Biochemist: The target is KLLA0E09945p from Kluyveromyces: MSYESDDSSDGEPITHPTQVYQRIYEKEADSHLQERFALEREADAAEKEYLKVADEWKKKPTPNLEQRMNDLSDRCEEINENLNDANESWINSYSVAMYYKDKERRELEEDSD

The starting binder is an antibody Fv: VH: QVQLVQSGAEVKKPGASVKLSCKASGYLILFSAINWVRQAPGQGLEWIGRIAAKNGGTSYAQKFQGRATLTADESTSTAYMELSSLRSEDTAVYFCARERRYNSPDYFGYWGQGTLVTVSS VL: DIQMTQSPSSLSASVGDRVTITCRASQSISFYLNWYQQKPGKAPKLLIYAAAILQSGVPSRFSGSGSGTDFTLTISSLQPEDFATYYCQQSNSLPFTFGQGTKVEIK

Here is the predicted structure of the unmutated complex.
Amino acid sequence: MSYESDDSSDGEPITHPTQVYQRIYEKEADSHLQERFALEREADAAEKEYLKVADEWKKKPTPNLEQRMNDLSDRCEEINENLNDANESWINSYSVAMYYKDKERRELEEDSD
Amino acid sequence: QVQLVQSGAEVKKPGASVKLSCKASGYLILFSAINWVRQAPGQGLEWIGRIAAKNGGTSYAQKFQGRATLTADESTSTAYMELSSLRSEDTAVYFCARERRYNSPDYFGYWGQGTLVTVSS
Amino acid sequence: DIQMTQSPSSLSASVGDRVTITCRASQSISFYLNWYQQKPGKAPKLLIYAAAILQSGVPSRFSGSGSGTDFTLTISSLQPEDFATYYCQQSNSLPFTFGQGTKVEIK
Repeated sequence: MSYESDDSSDGEPITHPTQVYQRIYEKEADSHLQERFALEREADAAEKEYLKVADEWKKKPTPNLEQRMNDLSDRCEEINENLNDANESWINSYSVAMYYKDKERRELEEDSD
Repeated sequence: QVQLVQSGAEVKKPGASVKLSCKASGYLILFSAINWVRQAPGQGLEWIGRIAAKNGGTSYAQKFQGRATLTADESTSTAYMELSSLRSEDTAVYFCARERRYNSPDYFGYWGQGTLVTVSS
Repeated sequence: DIQMTQSPSSLSASVGDRVTITCRASQSISFYLNWYQQKPGKAPKLLIYAAAILQSGVPSRFSGSGSGTDFTLTISSLQPEDFATYYCQQSNSLPFTFGQGTKVEIK
């Protein structure tokens, strides 16, 4: 017996209880992916600013420009750490979604070897 | 525009060395890893090695250990690959490719245009 | 080193066909599997990373699936611009390794 999801806004009716969990964790994974995209844009911006400041520093080295470069380098490292966290979170959420997808497939199939 | 621009084609004799360059334009290589991949005529892709520009950390495929040397110059945003003791089977197009994060293996999102190295007598 | 084996090595297909290319790793690589497309005389182009994530600007007819050791690239309806060679590549551990490639030719 299949169940259909009432009022699902994201497409096909839910026909198996595990589809609820699959969709929840797929949405969670997508949230982490969107965070990764935002962090990549932040990294691009910080790298671009670093290049600009580095060019200025080469023309006229000052302690202020050196400090700005150090701050931007620290920011890039922080963004890289956050990117690693977002990627790990995506893997974890997507793995759970795929577990429920496979569980649904196994439960809809006869036990066989 | 973000680009990896590689040095021009090279013709070498067996036993010589070649040093190829890969200049990042619009990106800073400091926080990236630069990978080198080659492709012999009619053949597949072969990973050579990787350099994490910030700390100089390198890794090489076993086949190239001792022959390939990867370096990076942060001041010019340029990565280099030197391959020594060239043989005819080293004839290939050599690509550089950017990996955004030097501290975690990732995918190759940007590729250089490739440099043909021909090794012949 | 992790060996990556693609299947088939080549195939012939017509525009509109569904094409499936498989990639097997000699040991588990979790989701750290990337797919590239390469046309003659060009650098490879990233299509899919993390087994299933479509790179920005890549048409939705491309999809990836799998984890662990067995991975699949699917083109749901082959287009003229899709005739190329496709490579899988693991980024789970160094040294990185590529599959031998799958050439998709017009029939």

Where do they meet?

Structural biologist: All structures and outcomes here are computed predictions, not laboratory measurements. The site is helical. The heavy chain faces the target's acidic Glu40, Asp44, Glu47 and Glu77, while the light chain covers a hydrophobic patch of Leu33, Trp90, Ile91 and Tyr94. Numbering is sequential along each chain, and residues without a heavy-chain or light-chain label are the target's.

Biochemist: The first design combines heavy-chain Leu28Ala, in CDR-H1, with light-chain Tyr49Asp, in the framework. The leucine rests against Tyr50 and Leu51; the tyrosine grazes Leu33, Arg36 and Phe37. What happens?

Structural biologist: It ranks higher, and both edits carry forward. The alanine keeps Tyr50, and the aspartate forms a salt bridge with Arg36, which loses its bridge to heavy-chain Asp106. Heavy-chain Phe31 gains contact with Glu47 and Tyr50. Charge pairing or repacking could be responsible, so neither edit can take sole credit.

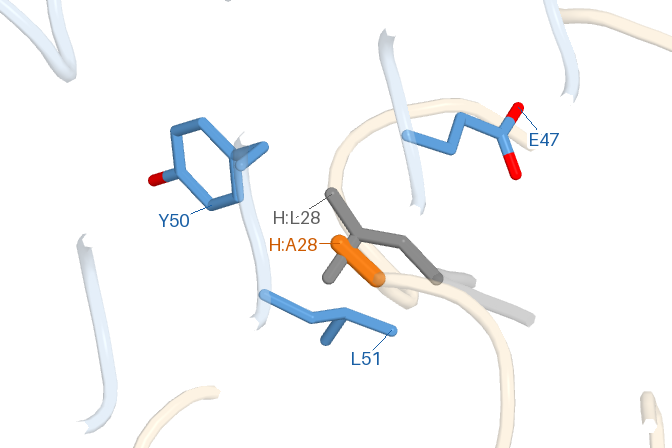
Heavy-chain Leu28Ala beside Glu47, Tyr50 and Leu51, with the old side chain gray, the new one orange and target residues blue. These views use one predicted model apiece and draw its polar contacts as dashes; the text goes by what most predictions agree on, which may be fewer bonds.

Biochemist: What about heavy-chain Asn103Ser in CDR-H3, where the asparagine has a backbone hydrogen bond with Asn84?

Structural biologist: The edit is expected to help and is kept. Serine only brushes Asn80, Leu83 and Asn84, but neighboring heavy-chain Ser104 gains backbone hydrogen bonds with Asn84 and Asn87. A smaller residue may let the loop settle differently against the helix.

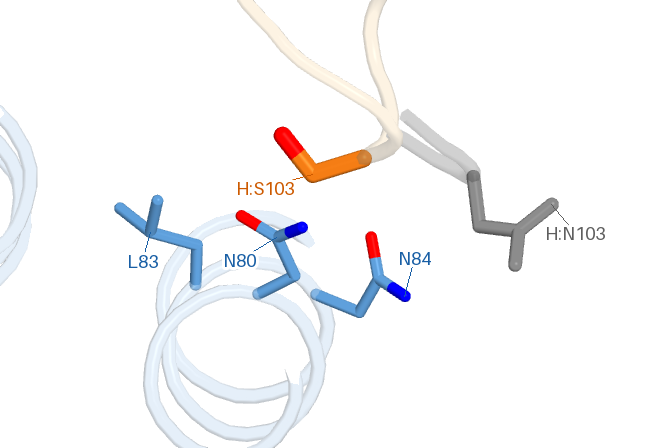
Heavy-chain Asn103Ser with the target's Asn80, Leu83 and Asn84.

Biochemist: Light-chain Phe31, in CDR-L1, lies against Trp90, Ile91, Tyr94 and Ser95. How does Phe31Asp fare there?

Structural biologist: It ranks far lower, so phenylalanine stays. Aspartate keeps Ile91 and hydrogen-bonds to Ser95, but loses both aromatic partners. Placing a charge against this hydrophobic patch probably costs more in lost hydration than the bond repays.

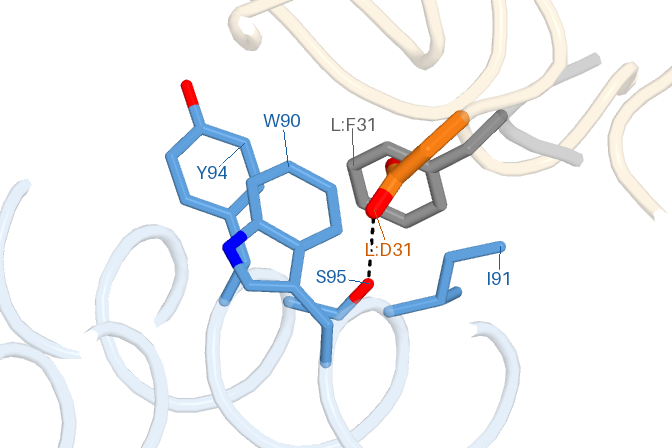
Light-chain Phe31Asp with the target's Trp90, Ile91, Tyr94 and Ser95.

Biochemist: Heavy-chain Arg101, in CDR-H3, forms salt bridges with Asp44 and Glu47 and touches Ala43, Asn80 and Leu83. What does Arg101Asn do?

Structural biologist: This design is expected to be a stronger binder and becomes the best design so far. Asparagine hydrogen-bonds to Asn84 and the backbone of Asn80, while heavy-chain Ala28 gains contact with Glu47 and Leu51. That close polar fit seems to outweigh losing the salt bridges and the backbone bonds of heavy-chain Ser104.

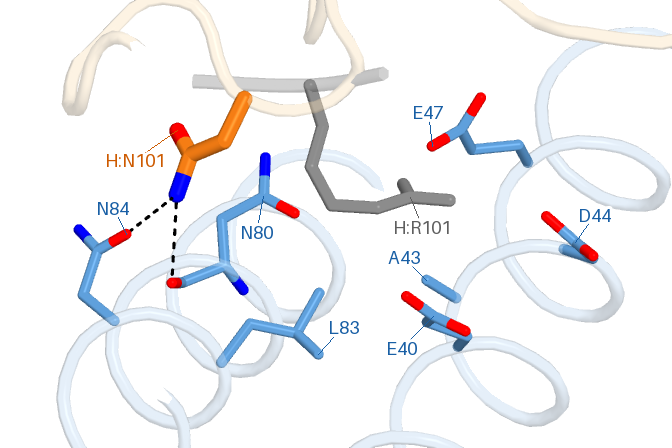
Heavy-chain Arg101Asn amid target residues including Asp44, Glu47, Asn80 and Asn84.

Biochemist: Light-chain Phe31 now touches Ile91, Tyr94 and Ser95. What about Phe31Val?

Structural biologist: It is computed to be unfavorable and is dropped. Valine retains Ile91 and Tyr94 but misses Ser95, and heavy-chain Asn101 loses its bond to Asn80. The branched side chain may fit awkwardly here.

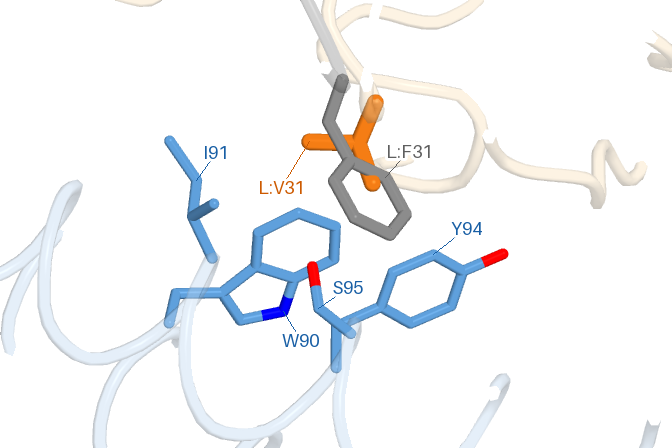
Light-chain Phe31Val beside the target's Trp90, Ile91, Tyr94 and Ser95.

Biochemist: And light-chain Phe31Ala, removing that same ring from Ile91, Tyr94 and Ser95?

Structural biologist: It ranks about the same, so phenylalanine remains. Alanine still touches Ile91 and Tyr94. Light-chain Ala50, Ala51 and Gly66 pick up contacts on that patch, which may compensate for the missing ring.

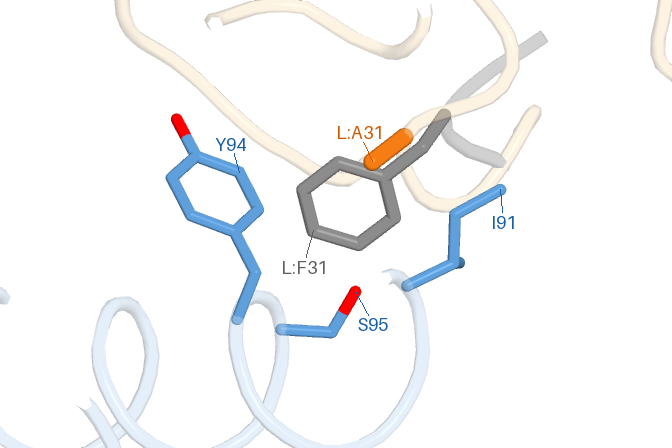
Light-chain Phe31Ala with the target's Ile91, Tyr94 and Ser95.

Biochemist: Heavy-chain Tyr27, in CDR-H1, only skims Glu47 and Leu51. How does Tyr27Phe compare?

Structural biologist: The ranking is essentially unchanged, and the edit is not kept. Phenylalanine skims the same residues, suggesting that the hydroxyl contributes little.

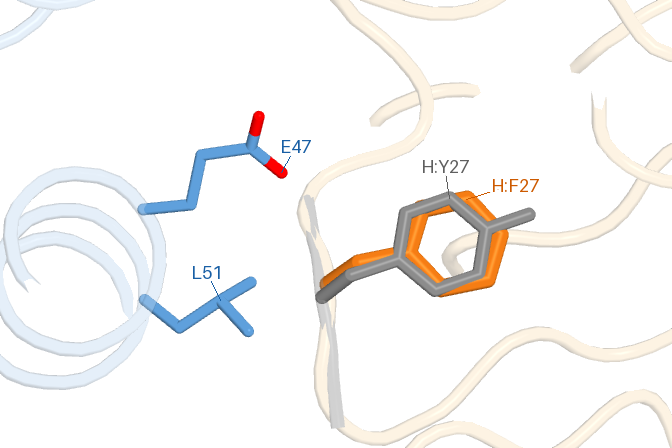
Heavy-chain Tyr27Phe near the target's Glu47 and Leu51.

Biochemist: In CDR-L2, light-chain Ile53 sits against Leu33, Arg36 and Trp90. What follows from Ile53Phe?

Structural biologist: That design is expected to be a much weaker binder, so isoleucine stays. The ring keeps those partners and adds Phe37, so the contacts alone don't explain the drop. It may be too bulky or rigid for the space.

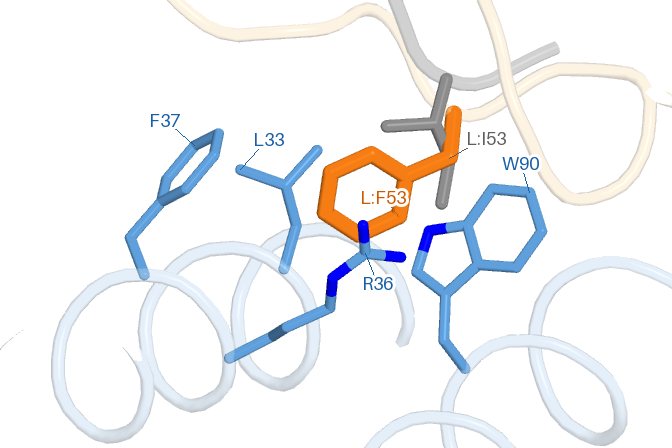
Light-chain Ile53Phe among the target's Leu33, Arg36, Phe37 and Trp90.

Biochemist: Heavy-chain Ala28 touches Glu47 and Leu51, with a backbone hydrogen bond to Glu47. What about Ala28Asp?

Structural biologist: It is expected to hurt and is left out. Aspartate trades those contacts for Tyr50, and heavy-chain Asn101 loses its hydrogen bonds to Asn80 and Asn84. Repulsion from Glu47 plausibly shifts the heavy-chain loops.

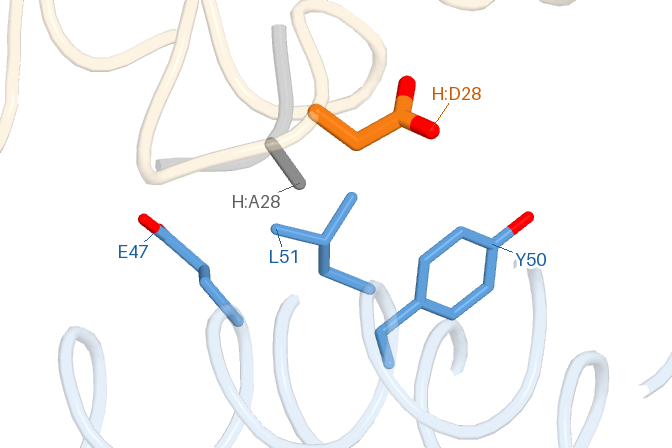
Heavy-chain Ala28Asp with the target's Glu47, Tyr50 and Leu51.

Biochemist: How does light-chain Phe31Trp do, where phenylalanine meets Ile91, Tyr94 and Ser95?

Structural biologist: It ranks about level with the best design so far, which stands. Tryptophan keeps those contacts and reaches Met98. There appears to be room for a larger ring, but no clear reward.

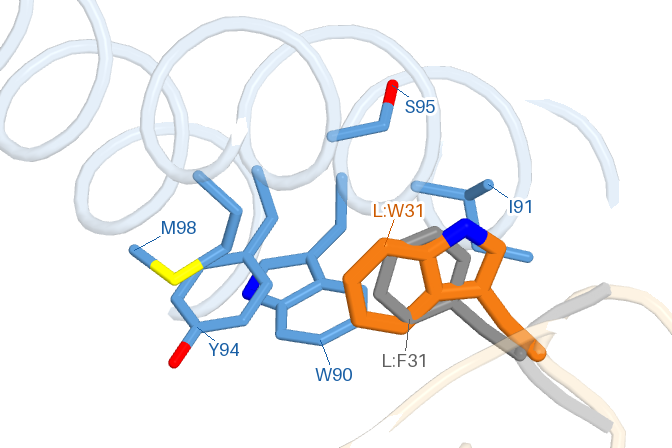
Light-chain Phe31Trp with the target's Trp90, Ile91, Tyr94, Ser95 and Met98.

Biochemist: Another design pairs heavy-chain Phe31Leu, in CDR-H1, with light-chain Phe31Asp. The heavy-chain residue touches Glu47, Tyr50, Ser73, Cys76 and Glu77, with a backbone hydrogen bond to Asn80; the light-chain one meets Ile91, Tyr94 and Ser95. What is the result?

Structural biologist: It ranks far lower, and neither edit is kept. Leucine retains only Cys76 and Glu77, while aspartate again touches Ile91 and bonds to Ser95. The lost heavy-chain packing may matter, but the light-chain edit was already very unfavorable alone, so leucine's share is unknown.

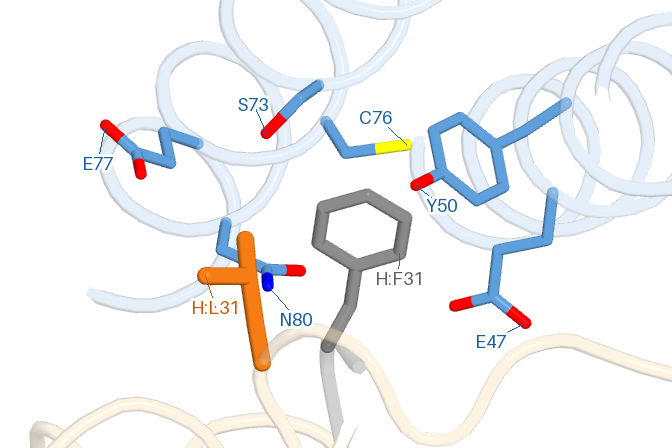
Heavy-chain Phe31Leu with the target's Glu47, Tyr50, Ser73, Cys76, Glu77 and Asn80.

Biochemist: Heavy-chain Arg100, in CDR-H3, lies along Glu40 and forms a salt bridge with Asp44. What does Arg100Ser do?

Structural biologist: A weaker binder is expected, so arginine stays. Serine makes no lasting target contact, and heavy-chain Asn101 loses its bond to Asn80. This acidic stretch probably suits a long, positive side chain.

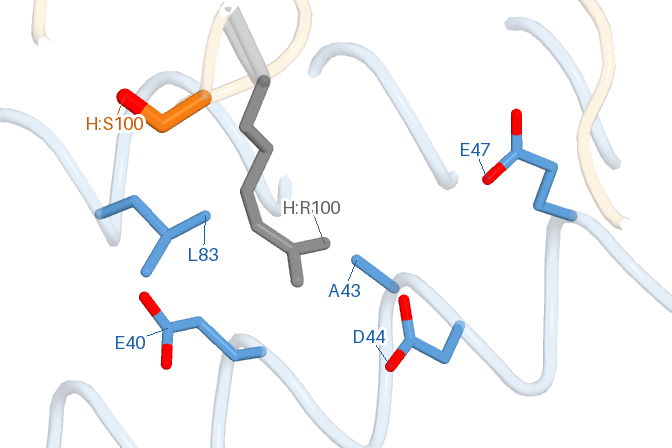
Heavy-chain Arg100Ser near target residues including Glu40, Asp44 and Glu47.

Biochemist: In the same loop, heavy-chain Tyr107 leans on Arg36 and hydrogen-bonds to it and Glu40. What about Tyr107Phe?

Structural biologist: It is computed to be roughly neutral and is not adopted. The ring still leans on Arg36, but the hydrogen bonds go. They may be worth little more than the bonds those groups can make with water.

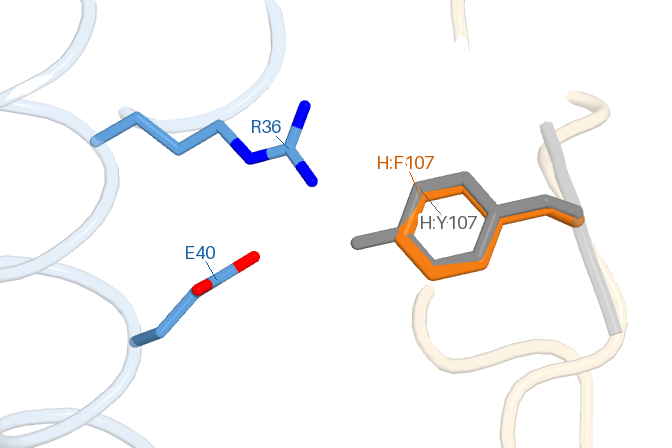
Heavy-chain Tyr107Phe beside the target's Arg36 and Glu40.

Biochemist: Heavy-chain Asn101 hydrogen-bonds to Asn84 and the backbone of Asn80. How does Asn101Tyr fare?

Structural biologist: The design ranks lower, so asparagine stays. Tyrosine loses those bonds and hardly reaches Asn80, while heavy-chain Ala28 loses Glu47. As with arginine, a large side chain seems to fit less well than a compact amide.

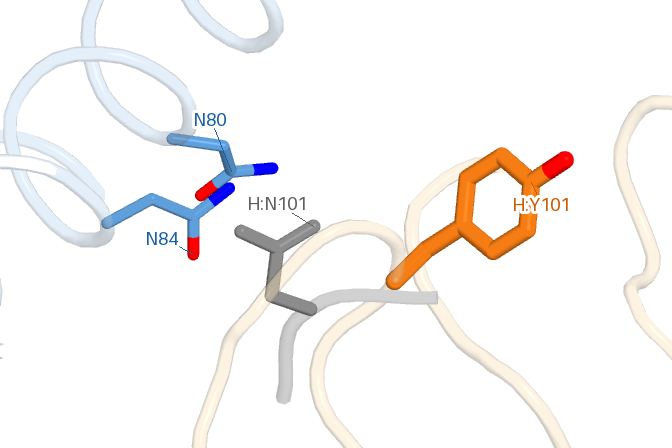
Heavy-chain Asn101Tyr with the target's Asn80 and Asn84.

Biochemist: Light-chain Ala50, in CDR-L2, touches Trp90. What happens with Ala50Phe?

Structural biologist: Little change is expected, and alanine remains. The ring keeps Trp90 and adds Asn87 and Ile91, though the contacts don't reveal why this brings no gain.

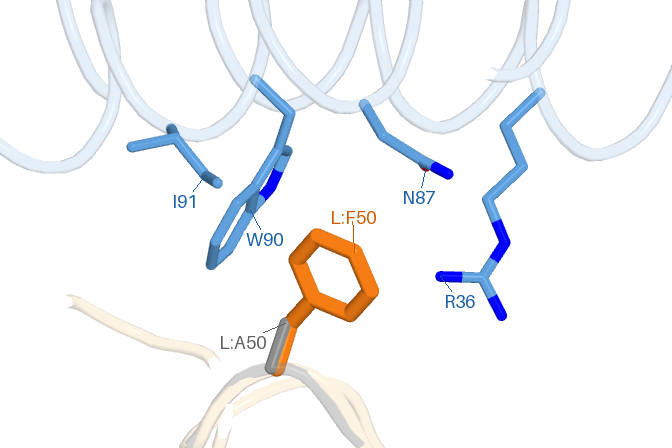
Light-chain Ala50Phe with the target's Arg36, Asn87, Trp90 and Ile91.

Biochemist: And heavy-chain Ala28Gly, where alanine contacts Leu51 and Glu47 and has that backbone bond?

Structural biologist: The edit is computed to be unfavorable and is dropped. Glycine makes only glancing contact with both, although heavy-chain Tyr27 gains a hydrogen bond to Asp44. Alanine's methyl group probably supplies packing and steadies the loop.

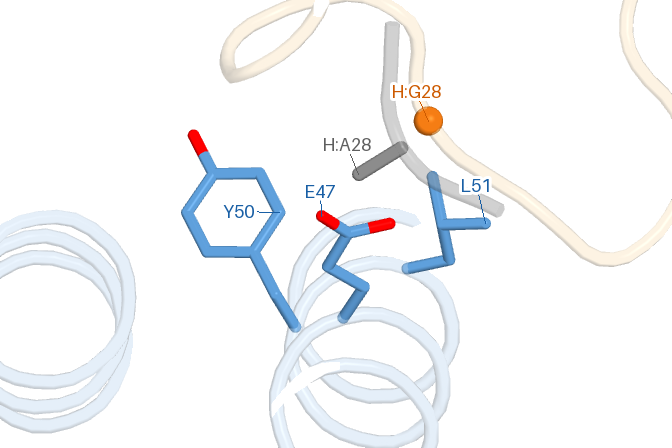
Heavy-chain Ala28Gly near the target's Glu47, Tyr50 and Leu51.

Biochemist: Which design is best overall?

Structural biologist: The one with heavy-chain Leu28Ala, Arg101Asn and Asn103Ser plus light-chain Tyr49Asp. It ranks far higher than the start, and its interface is confidently predicted.

Its sequence is: VH: QVQLVQSGAEVKKPGASVKLSCKASGYAILFSAINWVRQAPGQGLEWIGRIAAKNGGTSYAQKFQGRATLTADESTSTAYMELSSLRSEDTAVYFCARERNYSSPDYFGYWGQGTLVTVSS VL: DIQMTQSPSSLSASVGDRVTITCRASQSISFYLNWYQQKPGKAPKLLIDAAAILQSGVPSRFSGSGSGTDFTLTISSLQPEDFATYYCQQSNSLPFTFGQGTKVEIK

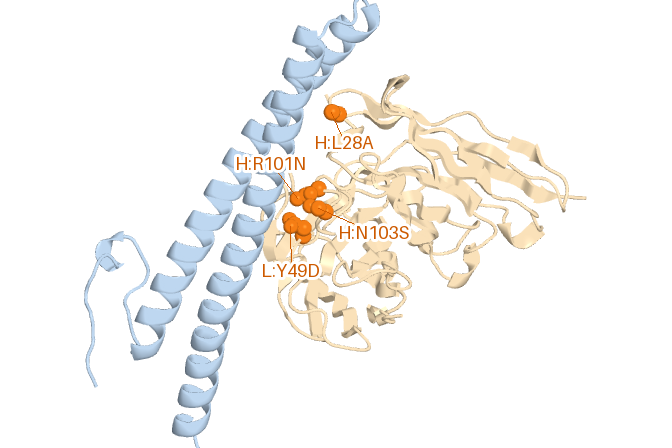
The whole final complex, with the target pale blue, the binder pale orange and side chains that differ from the start as orange spheres.

Biochemist: So what does this target want from a binder?

Structural biologist: In the heavy chain, the predictions favor alanine at 28, arginine at 100 to reach Asp44, a compact amide at 101 for Asn80 and Asn84, and a small serine at 103. Heavy-chain Phe31 packs broadly, heavy-chain Lys54 and Arg98 pair with Glu77 and Glu47, and light-chain Asp49 pairs with Arg36, though no design isolates their contributions.

On the hydrophobic patch, the predictions favor isoleucine over phenylalanine at light-chain 53. Light-chain 31 accepts phenylalanine, tryptophan or alanine, but valine and especially aspartate are disfavored. So are aspartate or glycine at heavy-chain 28, serine at heavy-chain 100 and tyrosine at heavy-chain 101. Adding ring bulk to reach more of the target brings no predicted gain in these designs.